# Interface mutations in a nanobody against a DUF465 protein

A methionine on a helix of the target, a DUF465 domain-containing protein from Alphaproteobacteria, was the most distinctive residue of the site: CDR1, CDR3 and the framework of the starting nanobody all converged on it. It belonged to a nonpolar stretch of alanines and leucines bordered by charged residues. All structures and binding changes described here were computed, and none was measured.

Target sequence: MGFELSPEEIEAFTAELARLREEHRDLDSAIDALERMGAINQIQVQRLKKRKLYLKDRITQIEDALTPDIIA

Starting nanobody, the first template: EVQLVESGGRLVRTGGSLRLSCAASGFTHNDYFLGWFRQAPGKEREVVAAIIWSSGFSTHASFVKGRFTISRDNAKNTVYLQMNSLKPEDTAVYYCAAADMSSPDKADLKVYWGQGTQVTVSS

The predicted pose of the binder on its target:
Amino acid sequence: MGFELSPEEIEAFTAELARLREEHRDLDSAIDALERMGAINQIQVQRLKKRKLYLKDRITQIEDALTPDIIA
Amino acid sequence: EVQLVESGGRLVRTGGSLRLSCAASGFTHNDYFLGWFRQAPGKEREVVAAIIWSSGFSTHASFVKGRFTISRDNAKNTVYLQMNSLKPEDTAVYYCAAADMSSPDKADLKVYWGQGTQVTVSS
């Protein structure tokens, strides 16, 4: 990939990454609390965990986009 | 000691709107998880919506599909549930609950429950 991110794109990705990391931490805590409270059925748990995986995937994609490629 | 007092539950017609309030007291820090839960007769209790007190991050059960919104008012130490487009299947006792997330020991989760408020949606 030969294209570099513009300064504007880097700023946008950095802000989005911070937002997604906060959301992922908050969702992880929410799932933990709900499971330990015993107040949530397994379908609700499964759905929340799928969203958590989605957030992790997005975080990884952005981390990769912000990291220069290293070609051996 | 955390205490939670729900209010606002009443009889409403299908399609109507209702706002539930949960007045919280006794917070010793900001690391609380709060939520609205409901239980209809003969059914498992289920989460309706939840919010992290410190960040305002919220999540809603898929069955509400945008009809219900959880929110907080930090100045009043109050969590709300705005309920729109109510259906008879929303009939349940609604509970406010808080979990103290500050404990380092995950097995020692302190949870506080309100007494519940009845919501009845007539056809």

Residues are numbered sequentially along each chain, not by an antibody scheme. Every mutation was made in the binder, and each variant was compared with the template, the best design up to that point.

Trial 1. Phenylalanine 57 to arginine in CDR2 was combined with aspartate 105 to serine in CDR3. Phe57 had rested against target Asp26 and Leu27, while Asp105 had no lasting contact. The pair was computed to be unfavorable. No reliable binding pose emerged, and the effects of the two mutations could not be separated.

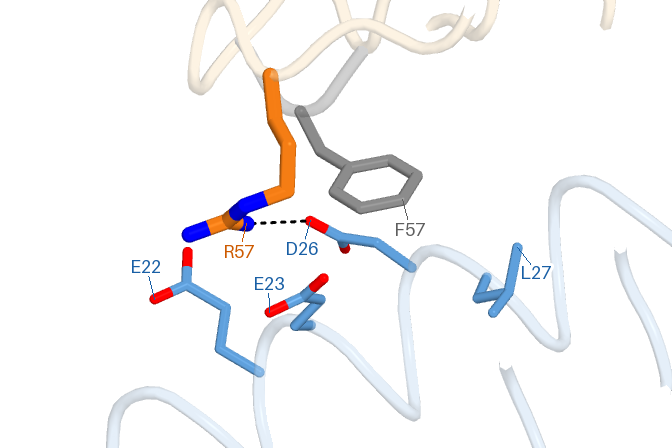
Phenylalanine 57 to arginine near target Glu22, Glu23, Asp26 and Leu27, with the old side chain in gray, the new one in orange and target residues in blue. In every panel, a dashed line is a polar contact in that particular model; the discussion ignores those that don't recur across predictions.

Trial 2. Phenylalanine 57 to glycine removed the ring that lay on target Asp26 and Leu27. Predicted affinity fell. The variant could not be placed with confidence, possibly because glycine offered no side chain to cover Leu27 and made the loop more flexible.

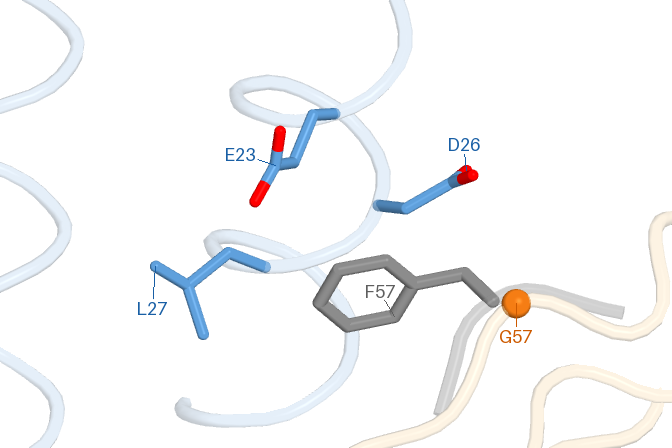
Phenylalanine 57 to glycine, overlaid on the template pose, with target Glu23, Asp26 and Leu27.

Trial 3. Serine 55 to phenylalanine and phenylalanine 57 to methionine altered CDR2, where Ser55 had hydrogen-bonded to target Asp26 and Phe57 had covered Asp26 and Leu27. The modelled interface deteriorated. Its geometry was uncertain, and loss of either the hydroxyl or the original ring could have contributed.

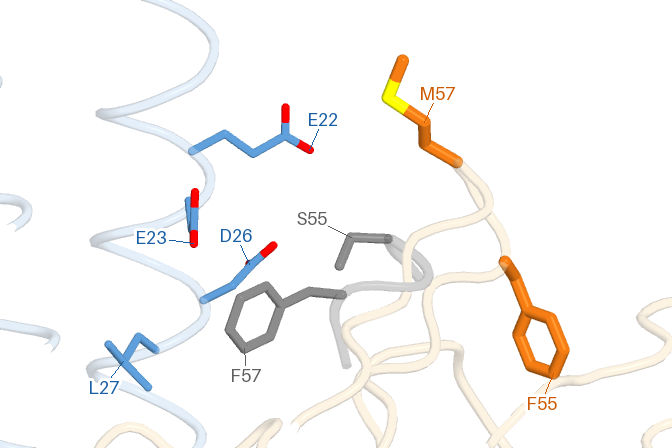
Serine 55 to phenylalanine and phenylalanine 57 to methionine, overlaid on the template pose, with target Glu22, Glu23, Asp26 and Leu27.

Trial 4. Phenylalanine 57 to valine put a smaller nonpolar residue at the position facing target Asp26 and Leu27. This was predicted to diminish binding, and no dependable pose was found. Hydrophobicity alone seemed insufficient, perhaps because valine lacked the reach and flat face of the ring.

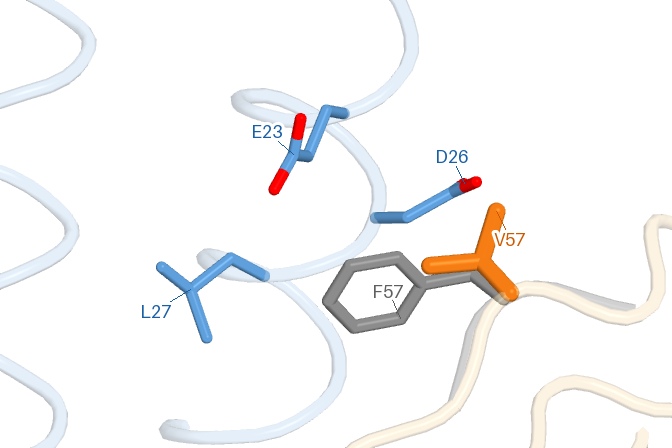
Phenylalanine 57 to valine, overlaid on the template pose, with target Glu23, Asp26 and Leu27.

Trial 5. Serine 55 to threonine was paired with leucine 109 to phenylalanine in CDR3. The serine had bonded to target Asp26, and the leucine had leaned on target Arg36. Predicted affinity fell. Threonine retained a hydroxyl, but without a well-defined complex it was unclear whether the bond survived or which mutation was responsible.

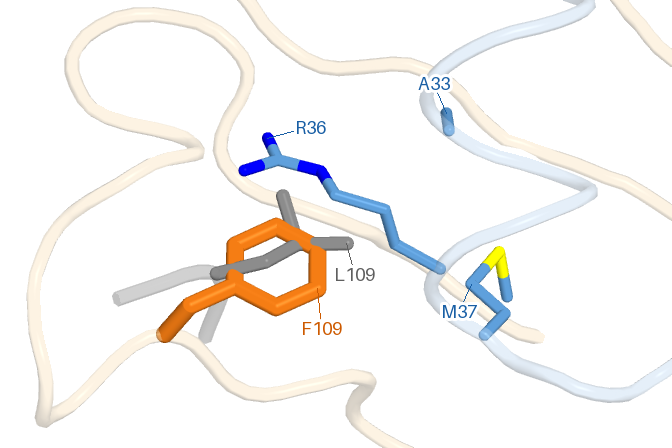
Leucine 109 to phenylalanine, overlaid on the template pose, with target Ala33, Arg36 and Met37.

Trial 6. Lysine 106 to proline changed a CDR3 residue that lay against target Arg36 and hydrogen-bonded to it through the backbone. Predicted affinity was essentially unchanged, and the template was kept. The nanobody adopted a different pose, with Pro106 touching target Lys50 and Tyr54 and making a backbone hydrogen bond to Arg51. One arrangement had apparently been traded for another of similar quality.

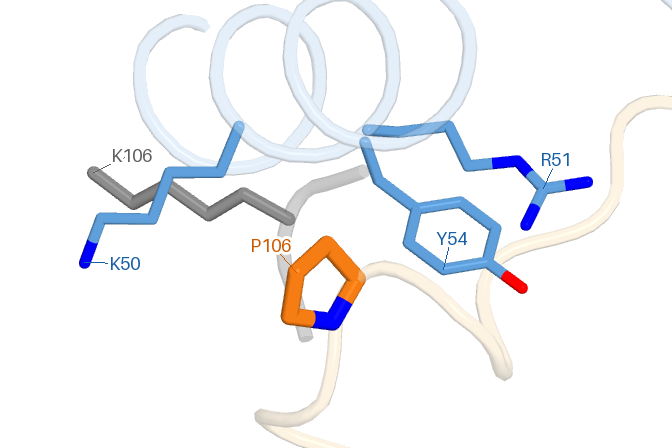
Lysine 106 to proline, with the template overlaid on the new pose beside target Lys50, Arg51 and Tyr54.

Trial 7. Leucine 109 to phenylalanine, this time alone, enlarged the side chain that touched target Arg36. The mutation was computed to be unfavorable and left the pose unresolved. A bulkier nonpolar group seemed poorly suited here, which could also account for trial 5 without implicating the threonine.

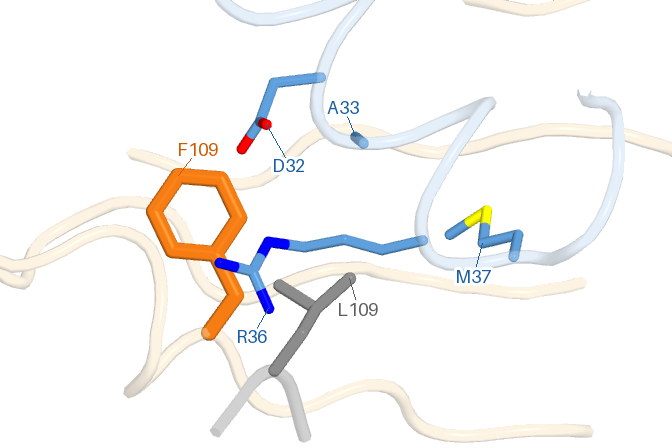
Leucine 109 to phenylalanine near target Asp32, Ala33, Arg36 and Met37.

Trial 8. Serine 55 to tyrosine and aspartate 105 to tryptophan introduced large aromatic groups. Of the old residues, only Ser55 had a steady partner, target Asp26. The modelled interface deteriorated, with no trustworthy pose. Crowding near Asp26 was plausible, but the tryptophan could equally have been the cause.

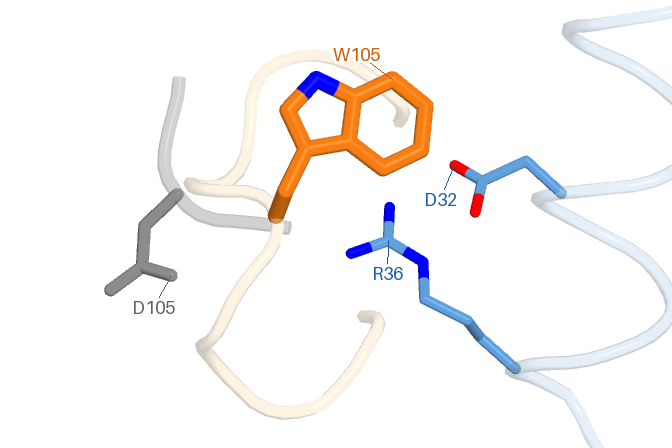
Aspartate 105 to tryptophan, overlaid on the template pose, with target Asp32 and Arg36.

Trial 9. Valine 111 to alanine trimmed a CDR3 side chain in contact with target Met37. The mutation was computed to be about neutral and was not retained. Ala111 still reached Met37, although binder Thr59 lost contact with target Leu48. The extra methyl groups of valine appeared to add little.

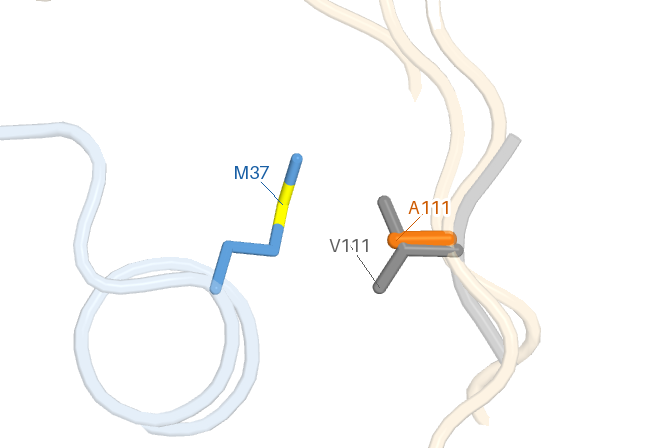
Valine 111 to alanine beside target Met37.

Trial 10. Leucine 109 to glutamate placed a negative charge at the position that had touched target Arg36. Predicted affinity rose, and the variant became the template. Glu109 itself made no persistent contact. Elsewhere, binder Thr59 and the backbone of His60 gained hydrogen bonds to target Gln44, binder Met101 met target Asp32, and binder Lys106 no longer packed against Arg36. With no salt bridge from Glu109 evident, the benefit may have been indirect: glutamate tolerates solvent better than leucine or phenylalanine and could have let the interface settle differently.

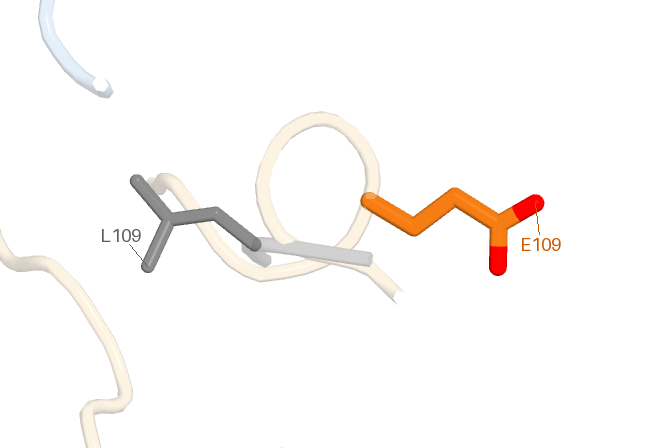
Leucine 109 to glutamate, with the preceding template overlaid on the new pose and no target residue near enough to draw.

Trial 11. Proline 104 to glutamate changed a CDR3 residue with no stable target partner. The modelled interface neither improved nor deteriorated appreciably, so the template stood. Glu104 also found no partner, which probably explained the lack of effect.

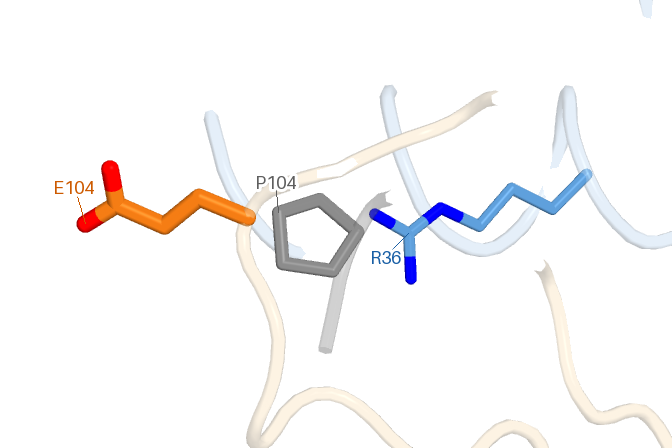
Proline 104 to glutamate, shown with target Arg36.

Trial 12. Alanine 99 to tyrosine enlarged a CDR3 residue that only grazed target Ala33 and Met37. The mutation was predicted to boost binding and was carried forward alongside Glu109. Tyr99 packed against target Ala33, Arg36 and Met37, while binder Met101 lost its contacts with target Asp32 and Ala33. The ring likely filled space along the helix that alanine had left open.

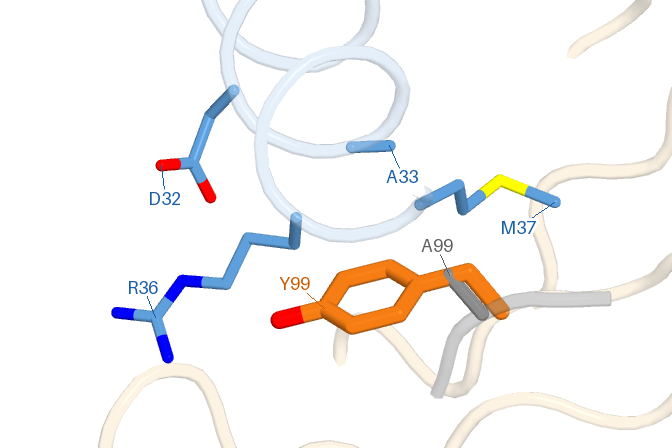
Alanine 99 to tyrosine near target Asp32, Ala33, Arg36 and Met37.

Trial 13. Aspartate 31 to lysine reversed the charge of a CDR1 residue that had no consistent target contact. Predicted affinity fell, even though Lys31 formed salt bridges with target Glu22 and Asp26. The pose shifted, bringing binder Ile52 onto target Leu27 and Ala30 and moving binder Val47 from target Leu34 to Ala39. Binder Phe33 lost target Met37, and binder Ser55 lost its bond to Asp26. These losses may have outweighed the new charge pairing.

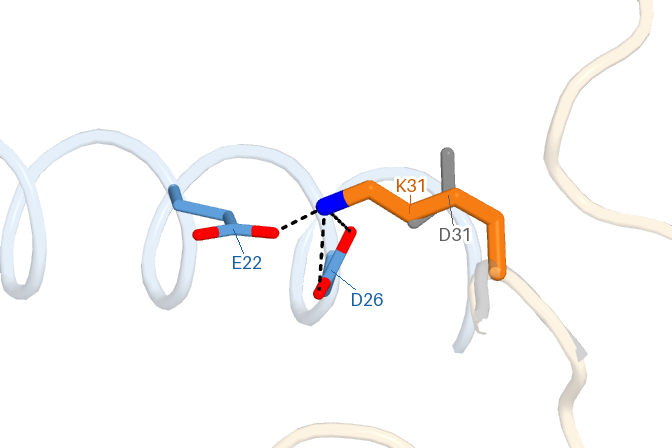
Aspartate 31 to lysine, with the template overlaid on the new pose beside target Glu22 and Asp26.

Trial 14. Serine 55 to methionine and valine 111 to aspartate replaced, respectively, a hydrogen-bond partner of target Asp26 and a nonpolar neighbor of target Met37. The modelled interface deteriorated sharply, and no convincing pose remained. A lost hydroxyl and a charge beside methionine were both plausible costs, but neither was tested alone.

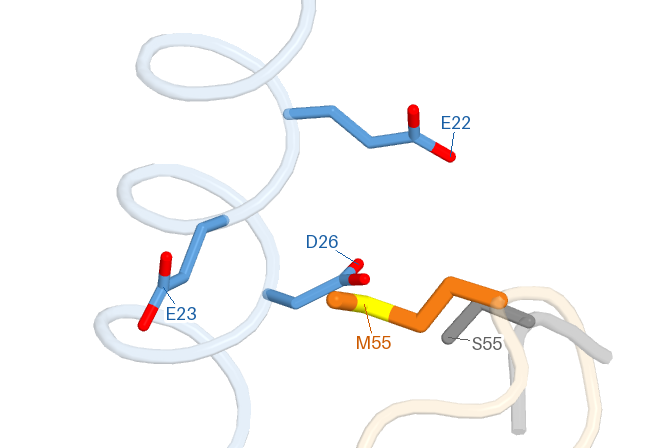
Serine 55 to methionine, overlaid on the template pose, with target Glu22, Glu23 and Asp26.

Trial 15. Threonine 59 to alanine shortened a CDR2 side chain that sat against target Leu48. This was computed to be strongly unfavorable. The complex could not be modelled reliably, but the result suggested that threonine helped anchor this edge of the interface through packing and perhaps through its hydroxyl.

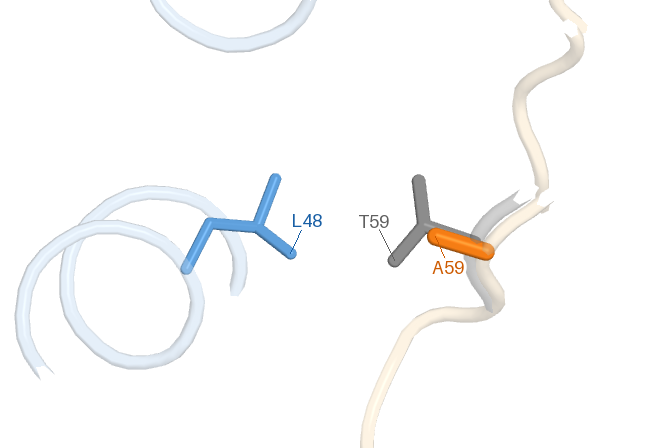
Threonine 59 to alanine, overlaid on the template pose, with target Leu48.

Trial 16. Tyrosine 99 to histidine substituted a smaller, more polar ring for the one on target Ala33, Arg36 and Met37. Predicted affinity fell steeply. His99 touched the same residues, so the contacts did not explain the drop; it may have covered the nonpolar surface less effectively.

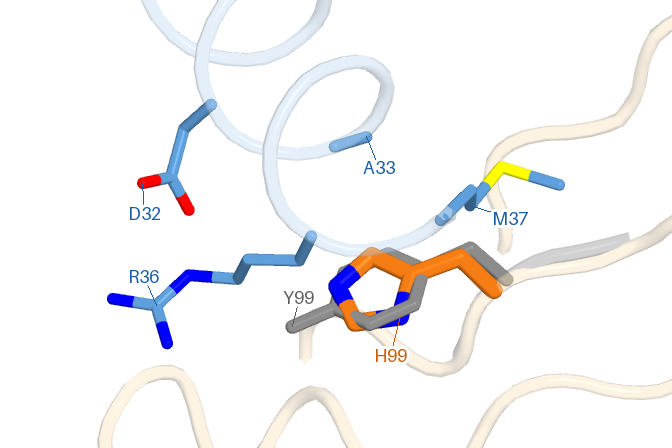
Tyrosine 99 to histidine near target Asp32, Ala33, Arg36 and Met37.

Trial 17. Tyrosine 99 to lysine exchanged the ring on target Ala33, Arg36 and Met37 for a flexible, charged chain. The mutation was predicted to diminish binding. Lys99 kept those neighbors, while binder Phe37 reached target Ile40, binder Arg45 paired backbones with target Asn41, and the backbone hydrogen bond of binder Val47 moved from target Gln42 to Gln44. The methylene groups of lysine probably replaced the tyrosine ring only in part.

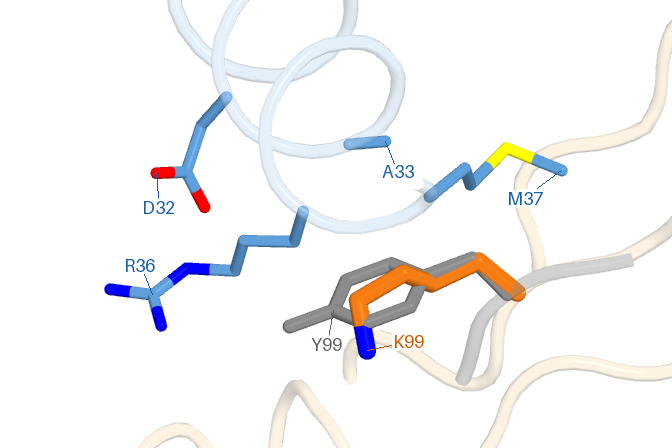
Tyrosine 99 to lysine near target Asp32, Ala33, Arg36 and Met37.

Trial 18. Phenylalanine 57 to leucine removed a ring that, in this template, spanned target Glu23, Asp26 and Leu27. The modelled interface deteriorated severely, leaving the pose uncertain. As with valine, a branched aliphatic group appeared unable to stand in for the broad aromatic face.

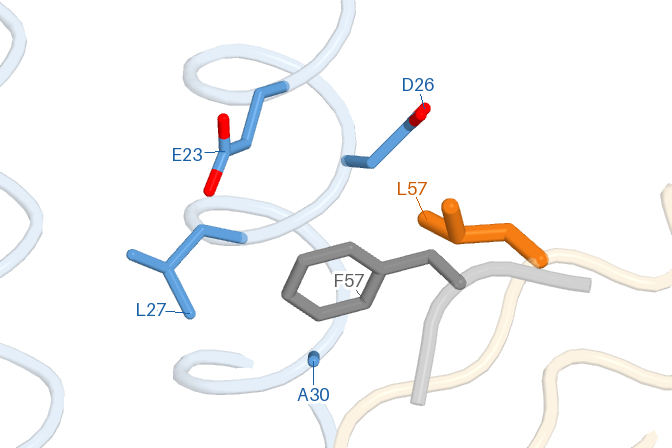
Phenylalanine 57 to leucine, overlaid on the template pose, with target Glu23, Asp26, Leu27 and Ala30.

Trial 19. Aspartate 31 to lysine was combined with phenylalanine 33 to leucine in CDR1. Asp31 had no steady partner, whereas Phe33 lay on target Ala30, Ala33, Leu34 and Met37. Predicted affinity rose, and both mutations were kept. In a shifted pose, Lys31 formed salt bridges with target Glu22 and Asp26, and Leu33 touched target Ala30 and Leu34. Binder Val47 exchanged target Leu34 for Ala39 and Gln42, binder Ile52 gained target Leu27, and binder Ser55 and Phe57 lost their contacts with Asp26. Because Lys31 alone had been unfavorable on the same template, leucine made the difference, perhaps by fitting the shifted pose better than the larger ring. Its effect without Lys31 was not tested.

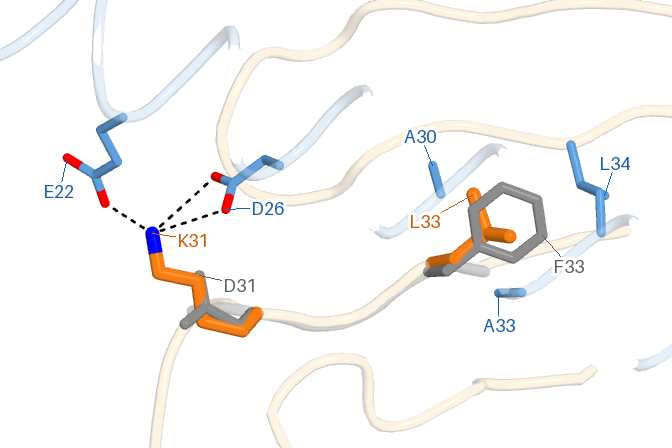
Aspartate 31 to lysine and phenylalanine 33 to leucine, with the preceding template overlaid on the new pose beside target Glu22, Asp26, Ala30, Ala33 and Leu34.

The variant from trial 19 was the best overall, differing from the start by Lys31, Leu33, Tyr99 and Glu109. Its predicted binding was far more favorable than that of the starting nanobody, although its interface was modelled with only moderate confidence.

Final sequence: EVQLVESGGRLVRTGGSLRLSCAASGFTHNKYLLGWFRQAPGKEREVVAAIIWSSGFSTHASFVKGRFTISRDNAKNTVYLQMNSLKPEDTAVYYCAAYDMSSPDKADEKVYWGQGTQVTVSS

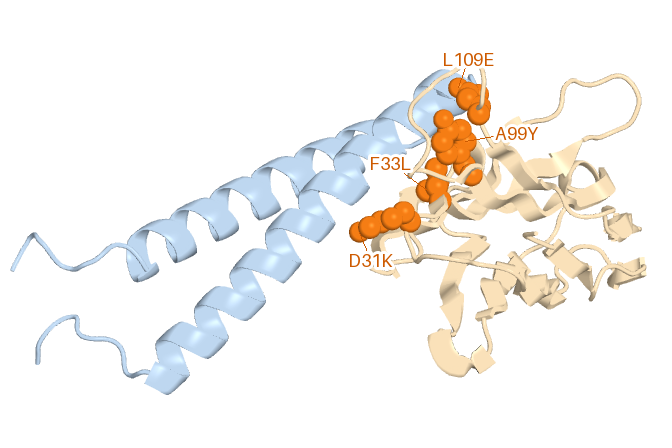
The whole final complex, with the target in pale blue, the binder in pale orange and side chains that differ from the start as orange spheres.

For this target, the predictions favored aromatic cover of the helical surface at two binder positions: tyrosine at 99, over target Ala33 and Met37, and phenylalanine at 57, which finally lay among target Leu27, Arg47, Leu48 and Arg51. They also favored threonine at 59 against target Leu48 and glutamate at 109, outside the direct contacts. Lysine at 31 complemented the acidic target residues Glu22 and Asp26, but was favorable only with the smaller leucine at binder position 33. In support, binder Phe37 rested on target Met37, binder Ser54 hydrogen-bonded to target Asp26, and the framework backbone bonded to target Gln42 and Gln44.

The predictions disfavored small or aliphatic residues at binder position 57, alanine at 59, histidine or lysine at 99, and phenylalanine at 109. Every replacement of Ser55, and aspartate at 111, also occurred in unfavorable variants, though always alongside another mutation. Overall, predicted binding was best when charge pairing at the edge of the site came with nonpolar side chains of suitable size at its center.